Side-chain replacements in a minibinder against a DUF2199 protein

The target is a DUF2199 domain-containing protein from Exiguobacterium.

Target sequence: MPSVLDGLSKREMKKRVVLTDDVCVLDEAHFFINGCLELPIIGEDDPFIWNVWVSLSPDNFFKVIDLWDEPARVDLGPMFGWLSTDLPIYPDTINLKTNVHMRGVGLRPLIELEPTNHPLAMEQRNGITKSRVDDLFRLVERSG

Starting binder sequence: SLLERIIAQHPEHADLYRLEYREFEALGRPTMRQLLRVVRQVANRFDEVYGLDENGDPALERASDRFAIDALKLPADFHREYGTPDPEDEALNN

This is the structural model for those sequences.
């Protein structure tokens, strides 16, 4: 779920949040989509994937909802969004700028970070080693 | 109407939609914030009714997610037909 929801009780969640596996609405005003932030793995065909949440403008969110079951959703251009998942092994991931790329029906969007010097953005652009992948799996497993 | 269109997509849940949208009909023209509040209320009611297994325990997910997505199509239709959301609705995603 988007990191802004951390610490909300079940009662607060029912009063403030619509949460699904793929979309979230907070306080009737904040809109989020679940996507895949892929990190290429050097020497491998398949990437490492961070499952993350990204905020969207109301206009873009409702376009996504309108086209939820339509193959034409791939024709939505890239949509701006703010990274809304805290990944503690990196500095300050909240509010990194992204482009959200819708994929075919049934697939989560791809999340592309703005090409800055932020370590996560550099890993997405340059790829990561197999040793780094092992480190990331240990961290994810320990986190829960 | 928008309500009649969403009910046509989910006729088996018409009573849920009518119950939660009753306030909407009484107000005349809703704001986007009011529509999204109704969506949350409908999604919560759906989970209470259909999110349980045969023993009355919470089911593994699925049906409530699809229902919530479909319920969000109502405010999406409203946004498309009536243009820019209420300024208060827009401020939170800037």
């Amino acid at each position: 779920m988007p990191s802004v929801l951390d610490g909300l009780s079940k009662r607060e969640m029912k009063k403030r949040v619509v949460l699904t596996d793929d979309v979230c609405v907070l306080d009737e005003a904040h809109f989020f989509i679940n996507g895949c932030l892929e990190l290429p793995i050097i020497g491998e065909d398949d990437p490492f994937i961070w499952n993350v949440w990204v905020s969207l403008s109301p206009d873009n969110f409702f376009k996504v909802i309108d086209l939820w079951d339509e193959p034409a959703r791939v024709d939505l251009g890239p949509m701006f969004g703010w990274l809304s998942t805290d990944l503690p092994i990196y500095p300050d991931t909240i509010n990194l700028k992204t482009n959200v790329h819708m994929r075919g029906v049934g697939l989560r969007p791809l999340i592309e970070l703005e090409p800055t010097n932020h370590p996560l953005a550099m890993e997405q652009r340059n790829g990561i080693t197999k040793s780094r992948v092992d480190d990331l799996f240990r961290l994810v497993e320990r986190s829960g | 109407s928008l309500l009649e269109r969403i009910i046509a997509q989910h006729p088996e849940h018409a009573d849920l939609y009518r119950l939660e949208y009753r306030e909407f009909e009484a107000l005349g023209r809703p704001t986007m914030r009011q529509l999204l509040r109704v969506v949350r209320q409908v999604a919560n009611r759906f989970d209470e009714v259909y999110g349980l297994d045969e023993n009355g325990d919470p089911a593994l997910e699925r049906a409530s997610d699809r229902f919530a997505i479909d319920a969000l199509k109502l405010p999406a239709d409203f946004h498309r037909e009536y243009g820019t959301p209420d300024p208060e609705d827009e401020a939170l995603n800037n």

All structures and binding outcomes here are computed, judged from models of the complex rather than measured.

What does A76S, in the binder's fourth helix, do to its affinity for the target? It lowers the predicted affinity sharply. The alanine rests against F62 and I65, two nonpolar residues on a target helix, whereas the serine variant cannot be placed on the target with confidence. Serine adds only a hydroxyl, but burying one without a hydrogen-bond partner is costly, which may be why so small a replacement matters. The starting design remains the current lead.

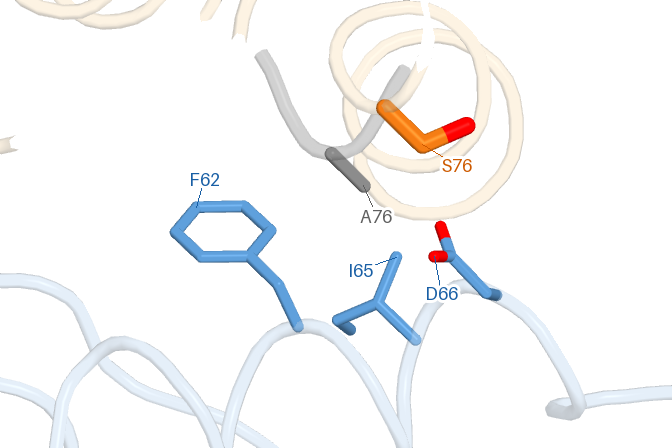
A76S beside target F62, I65 and D66, with the old side chain in gray, the new one in orange and target residues in blue. The close-ups each come from a single predicted structure, whose polar contacts are dashed; the discussion ignores those that don't recur across predictions.

Does R40Y, in the binder's third helix, strengthen binding? No, predicted binding gets far weaker. The arginine hydrogen-bonds to the backbone of target K14 and K15, lies along K15, R16, V17 and V18, and forms a salt bridge with target E28. With tyrosine, no reliable arrangement of the complex emerges. A rigid, neutral ring probably cannot stand in for a long side chain that supplies both a positive charge and several hydrogen-bond donors. R40 stays.

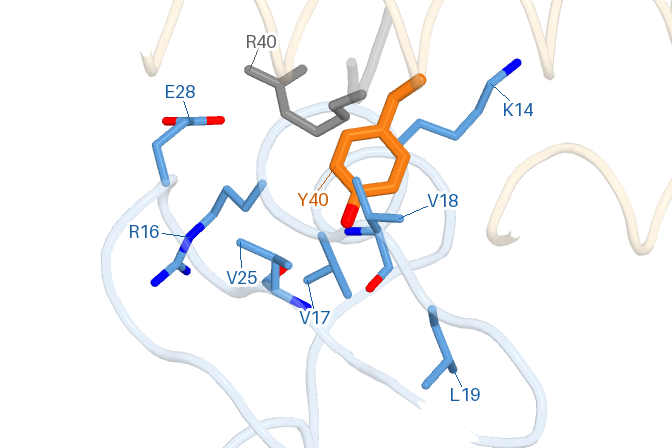
R40Y laid onto the earlier design's pose, near target K14, R16, V17, V18 and E28.

How would you expect K73L, in the binder's fourth helix, to affect complex formation? It is predicted to disfavour it strongly. The lysine makes a salt bridge with D69 in a target loop, which leucine cannot do, and the variant's position on the target becomes uncertain. Binder D70 also sits near target D69, so the lysine may additionally soften the repulsion between those two acids. The replacement is dropped.

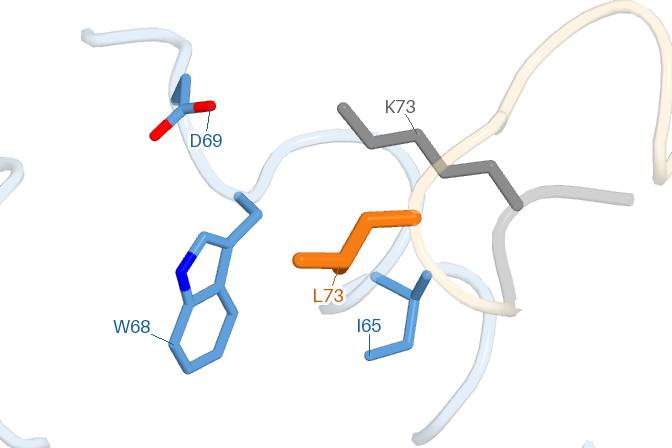
K73L with target I65, W68 and D69.

Is binding lost with P75A, also in the fourth helix? No, the model shows a large gain, and this variant becomes the current lead. The proline touches target F62, while the alanine has no lasting contact with the target. Elsewhere, binder R37 gains a salt bridge with target E28, and binder M32 loses its contact with F62. Binder D65 exchanges its packing against target T20 and its closeness to the acidic D21 for hydrogen bonds to T20 and the backbone of target D22. Proline lacks the backbone NH that a helix uses for hydrogen bonding, so a plausible reading is that alanine lets the helix settle into a better shape.

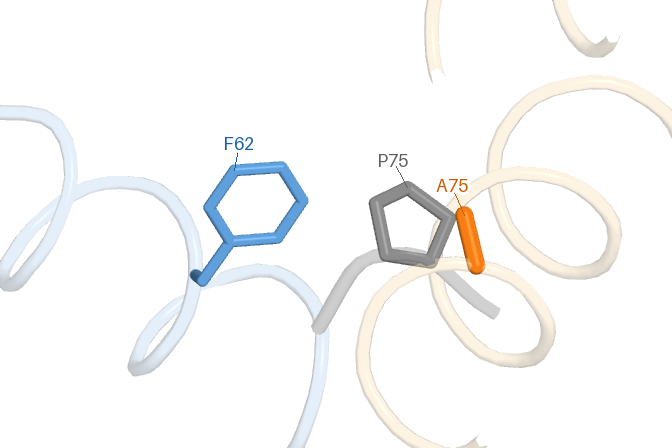
P75A next to target F62.

What do E61Q and L72R, made together in the binder's fourth helix, do to affinity? They cut the computed affinity severely, and neither is kept. Binder E61 only grazes target K10, but L72 nestles among target V25, F61, F62 and I65. The double variant has no convincing bound position. Forcing a charged arginine into that hydrophobic patch is the likelier cause, although this trial cannot separate the two replacements.

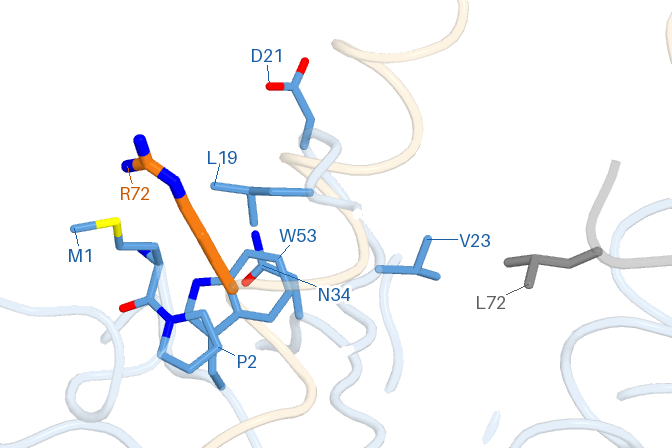
L72R laid onto the earlier design's pose, with target residues including L19, D21, V23, N34 and W53.

Does S64N, in the same helix, make the binder hold more tightly? No, modelled binding stays about the same. The serine just brushes target T20, and the larger asparagine brushes both L19 and T20. Exchanging one small polar side chain for another at so light a contact seems to offer little, and the current lead keeps its serine.

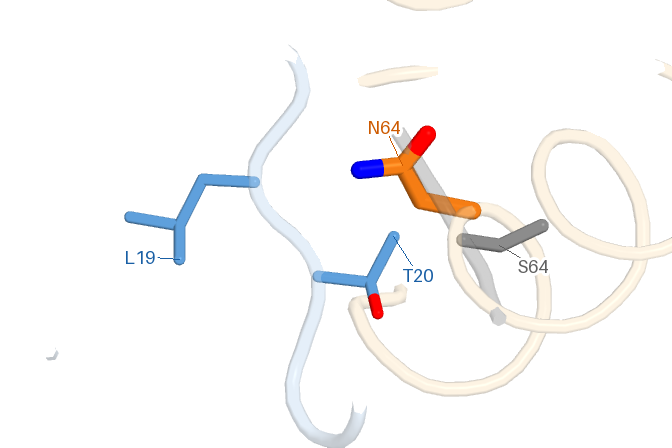
S64N near target L19 and T20.

What happens to complex formation with E20L in the binder's second helix and D89L in its fifth? It is predicted to be favoured, and both replacements pass into the current lead. Binder position 20 has no steady contact with the target before or after. Position 89 has none as aspartate, but as leucine it packs against target A29, F31 and P58. Binder M32 also regains target F62, while binder D65 returns to packing against target T20 near D21, giving up its hydrogen bonds to T20 and D22. Covering more nonpolar surface with L89 is an appealing explanation, but neither replacement is tested alone, so the credit belongs to the pair.

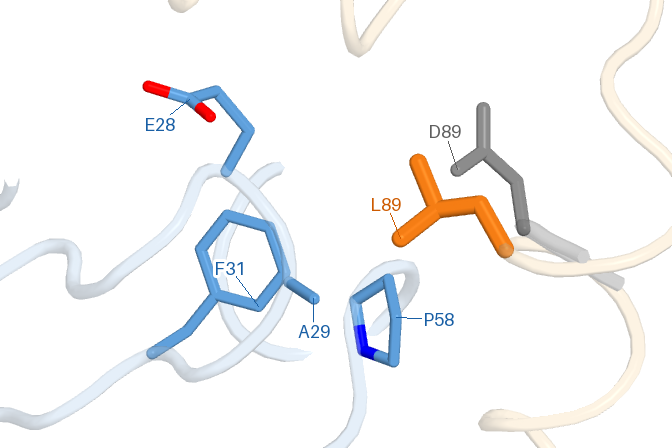
D89L with target E28, A29, F31 and P58.

Does binding suffer with D65L, in the binder's fourth helix? No, it is predicted to be preserved. The aspartate touches target T20 and hydrogen-bonds to the backbone of D21, at the price of sitting near that residue's negative charge. Leucine instead lies against target T20, D22 and W68. Binder R62 picks up target L19 and a salt bridge with D21, and binder N44 gains a hydrogen bond to the backbone of target V17. The gains and losses apparently balance, and D65 is retained.

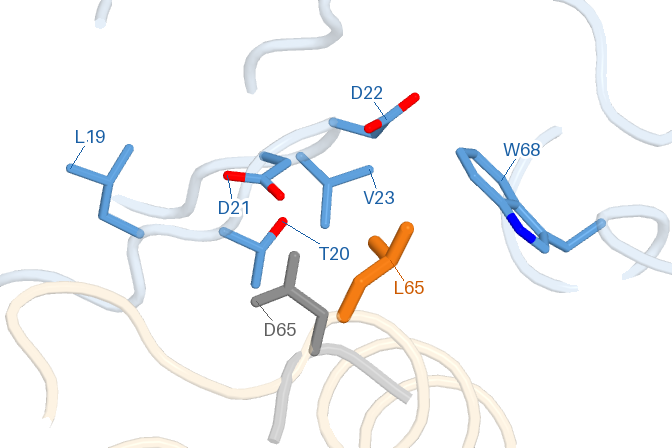
D65L among target L19, T20, D21, D22, V23 and W68.

What does I69F, one turn along that helix, do to affinity? Nothing meaningful; predicted affinity holds steady. The isoleucine leans on target W68, and phenylalanine reaches V23 and I65 as well. However, the neighbouring binder residue L72 loses contact with target F61 and I65. The larger ring may simply take over surface at its neighbour's expense, and the current lead is unchanged.

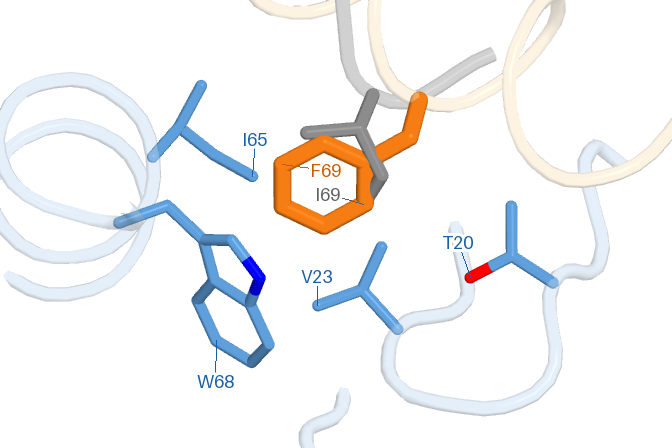
I69F with target T20, V23, I65 and W68.

Does L72E, in the binder's fourth helix, strengthen binding? No, binding is expected to be far weaker. In the current lead the leucine sits against target V25, F61 and I65, and with glutamate there is no trustworthy model of the bound state. This time position 72 is changed alone. Taken with the earlier trial that included arginine, it suggests that the patch needs a hydrophobic partner and accepts a charge of either sign poorly. L72 stays.

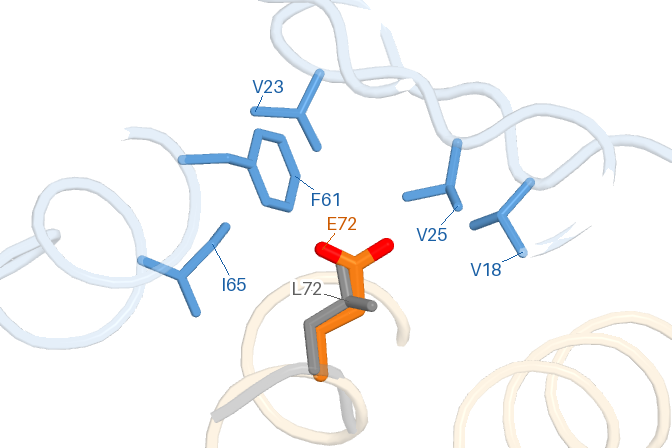
L72E laid onto the earlier design's pose, among target V18, V23, V25, F61 and I65.

What would you predict for complex formation with M32L, in the binder's third helix? The model leaves it essentially unaffected. Methionine and leucine both rest on target F62. They are nonpolar and similar in size, so either can presumably cover this part of the aromatic ring. The current lead continues with methionine.

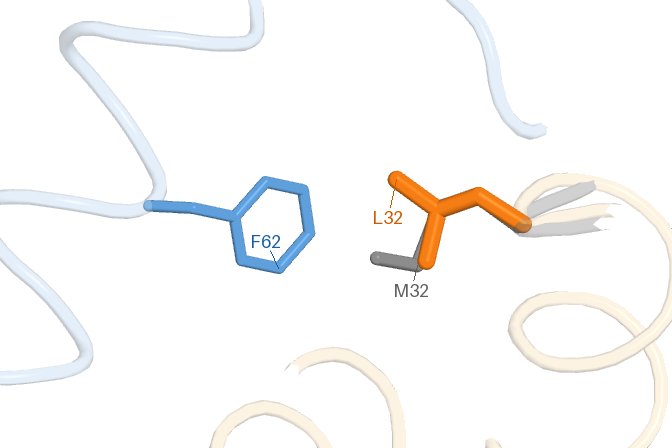
M32L beside target F62.

Is binding lost when M32L is combined with L89W in the binder's fifth helix? No, computed binding stays about level. Binder L32 again meets target F62. The tryptophan keeps the contacts that L89 makes with target F31 and P58, but trades A29 for F62. Since M32L alone changes little, position 89 appears to have room for a much larger hydrophobic side chain without profiting from it. Neither replacement is carried forward.

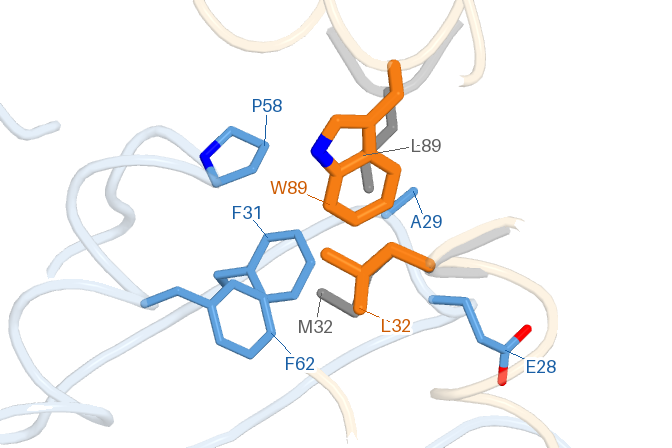
L89W and M32L with target E28, A29, F31, P58 and F62.

How does R37F, in the binder's third helix, change affinity? Hardly at all, according to the prediction. The arginine both packs against target E28 and forms a salt bridge with it, while phenylalanine keeps only the packing. This salt bridge seems dispensable, perhaps because binder R40 also pairs with E28. The current lead retains R37.

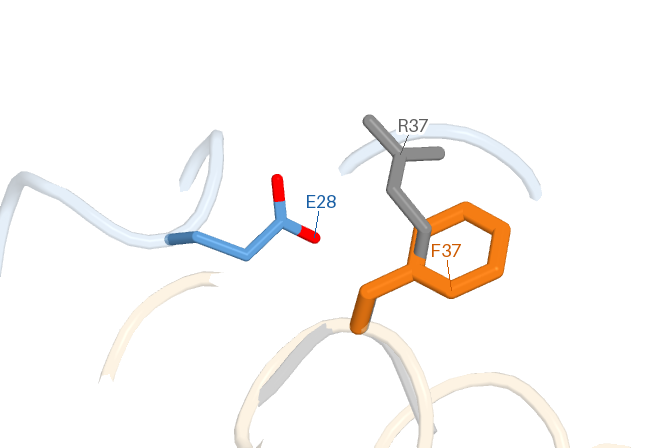
R37F next to target E28.

Does D47R, further along the third helix, strengthen binding? Yes, it strengthens predicted binding and joins the current lead. Neither the aspartate nor the arginine holds a steady contact with the target. What appears instead is a salt bridge between D53, in a binder loop, and target K14. Reversing the charge at position 47 might help to position that loop, but the contacts do not show how the benefit arises.

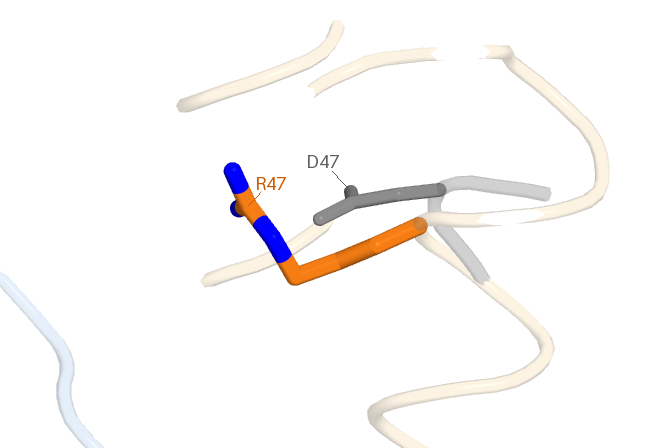
D47R on the binder, with no target residue close enough to be drawn.

How does complex formation fare with L36P, in the binder's third helix? It is predicted to be disfavoured, so leucine stays. L36 touches target E28, F31 and F62, whereas proline reaches only E28, and binder R37 loses its salt bridge with that same residue. Since R37F gives up that bridge with little effect, the likelier causes are the lost packing against two aromatic rings and the strain that proline puts on a helix.

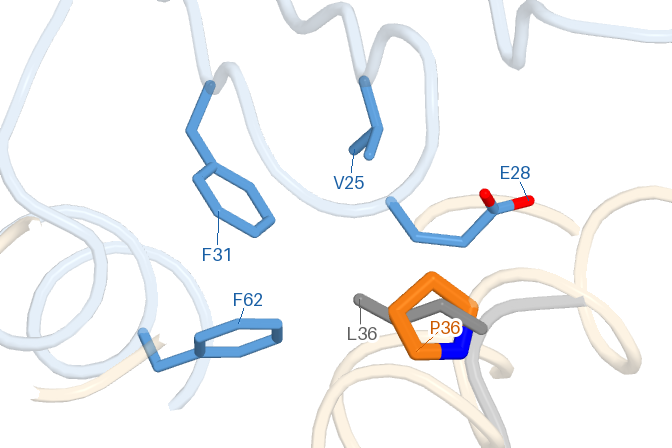
L36P with target V25, E28, F31 and F62.

Does binding decline with R66D, in the binder's fourth helix? No, it is preserved in the model. The arginine's salt bridge with target D69 disappears and the aspartate finds no regular partner, while binder I69 gains a contact with target V23. Compare K73L, which removes a bridge to the same target residue at a heavy predicted cost, albeit in the starting design. Two salt bridges to one acid need not be equally valuable. R66D is not adopted.

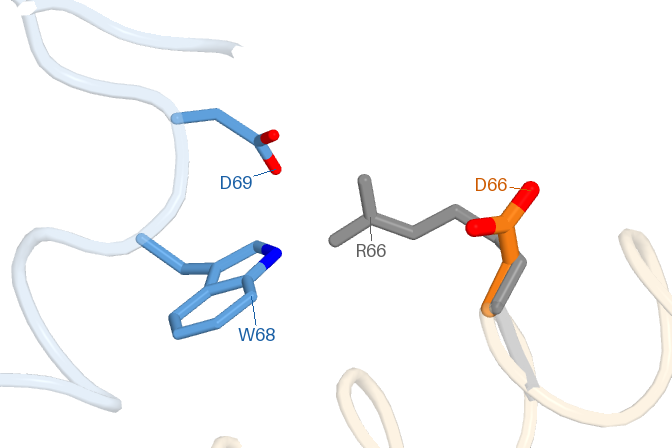
R66D near target W68 and D69.

What does R66N, a neutral replacement at the same position, do to affinity? Predicted affinity holds steady. Asparagine likewise gives up the bridge to target D69 without forming a stable contact of its own, and binder I69 again reaches target V23. With positive, negative and neutral side chains performing alike, charge at position 66 seems to matter little. The current lead stands.

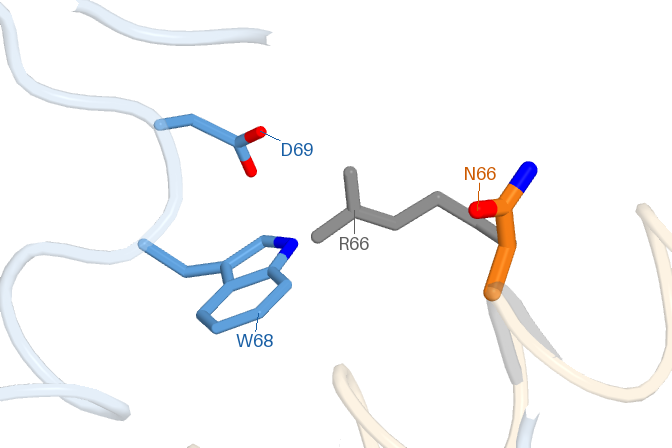
R66N near target W68 and D69.

Do N44Q in the binder's third helix and A68N in its fourth together strengthen binding? No, expected binding is about the same. N44 hydrogen-bonds to the backbone of target K14, while the longer glutamine simply rests against that residue. At position 68, a glancing touch on target V18 and T20 becomes fuller packing. Elsewhere, binder I69 gains target V23 and binder L72 loses F62. These changes may cancel or may each be minor, and neither replacement is kept.

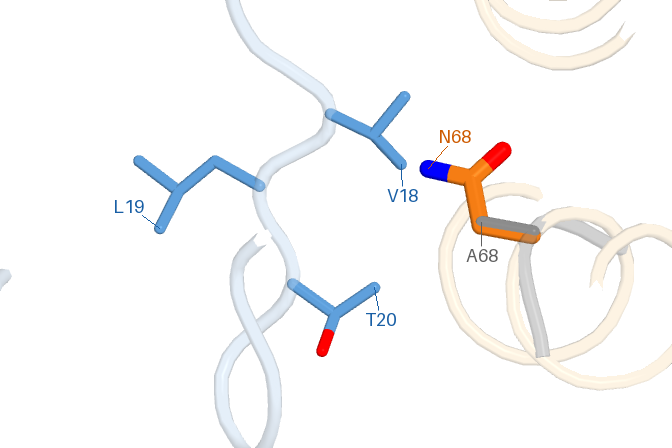
A68N with target V18, L19 and T20.

What effect would you expect F78Y, in the binder's fourth helix, to have on complex formation? It is predicted to make no real difference. Neither ring makes a sustained contact with the target, so the added hydroxyl presumably has nothing there to engage or disturb. Phenylalanine remains.

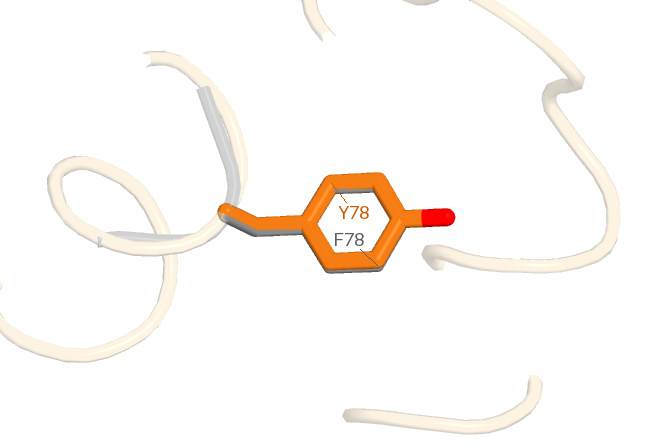
F78Y on the binder, with no target residue near enough to be drawn.

The best design overall carries P75A, E20L, D89L and D47R. It is predicted to bind far better than the starting design, and its interface is modelled with confidence.

Final binder sequence: SLLERIIAQHPEHADLYRLLYREFEALGRPTMRQLLRVVRQVANRFREVYGLDENGDPALERASDRFAIDALKLAADFHREYGTPDPELEALNN

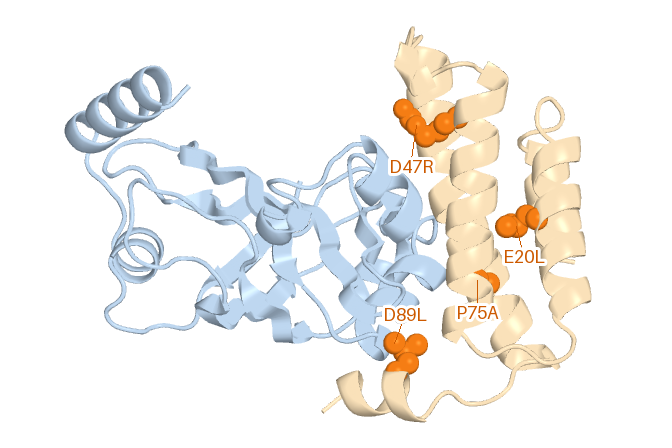
The whole final complex, with the target in pale blue, the binder in pale orange and the side chains that differ from the start as orange spheres.

Against this target, the predictions favour a hydrophobic centre with a few well-placed positive charges around it. The centre calls for a nonpolar side chain such as leucine at binder position 72, facing target V25, F61, F62 and I65, with a small nonpolar alanine at 76 against F62 and leucine at 36 against F31 and F62. Methionine or leucine serves at binder position 32. Leucine or tryptophan at 89 extends the coverage to target F31 and P58, although the gain from L89 is seen only together with E20L.

Among the charged binder residues, the predictions favour keeping R40, which engages the backbone of target K14 and K15 as well as E28, and K73, which pairs with target D69. The salt bridges from binder R37 and R66 appear optional. Alanine at 75 and arginine at 47 are favoured even though neither steadily touches the target. The things to avoid are a charge at 72, a polar serine at 76, loss of the basic side chains at 40 and 73, and proline at helical positions 36 and 75. Extra packing from binder positions 65, 68 and 69 brings no clear predicted gain in the variants tried.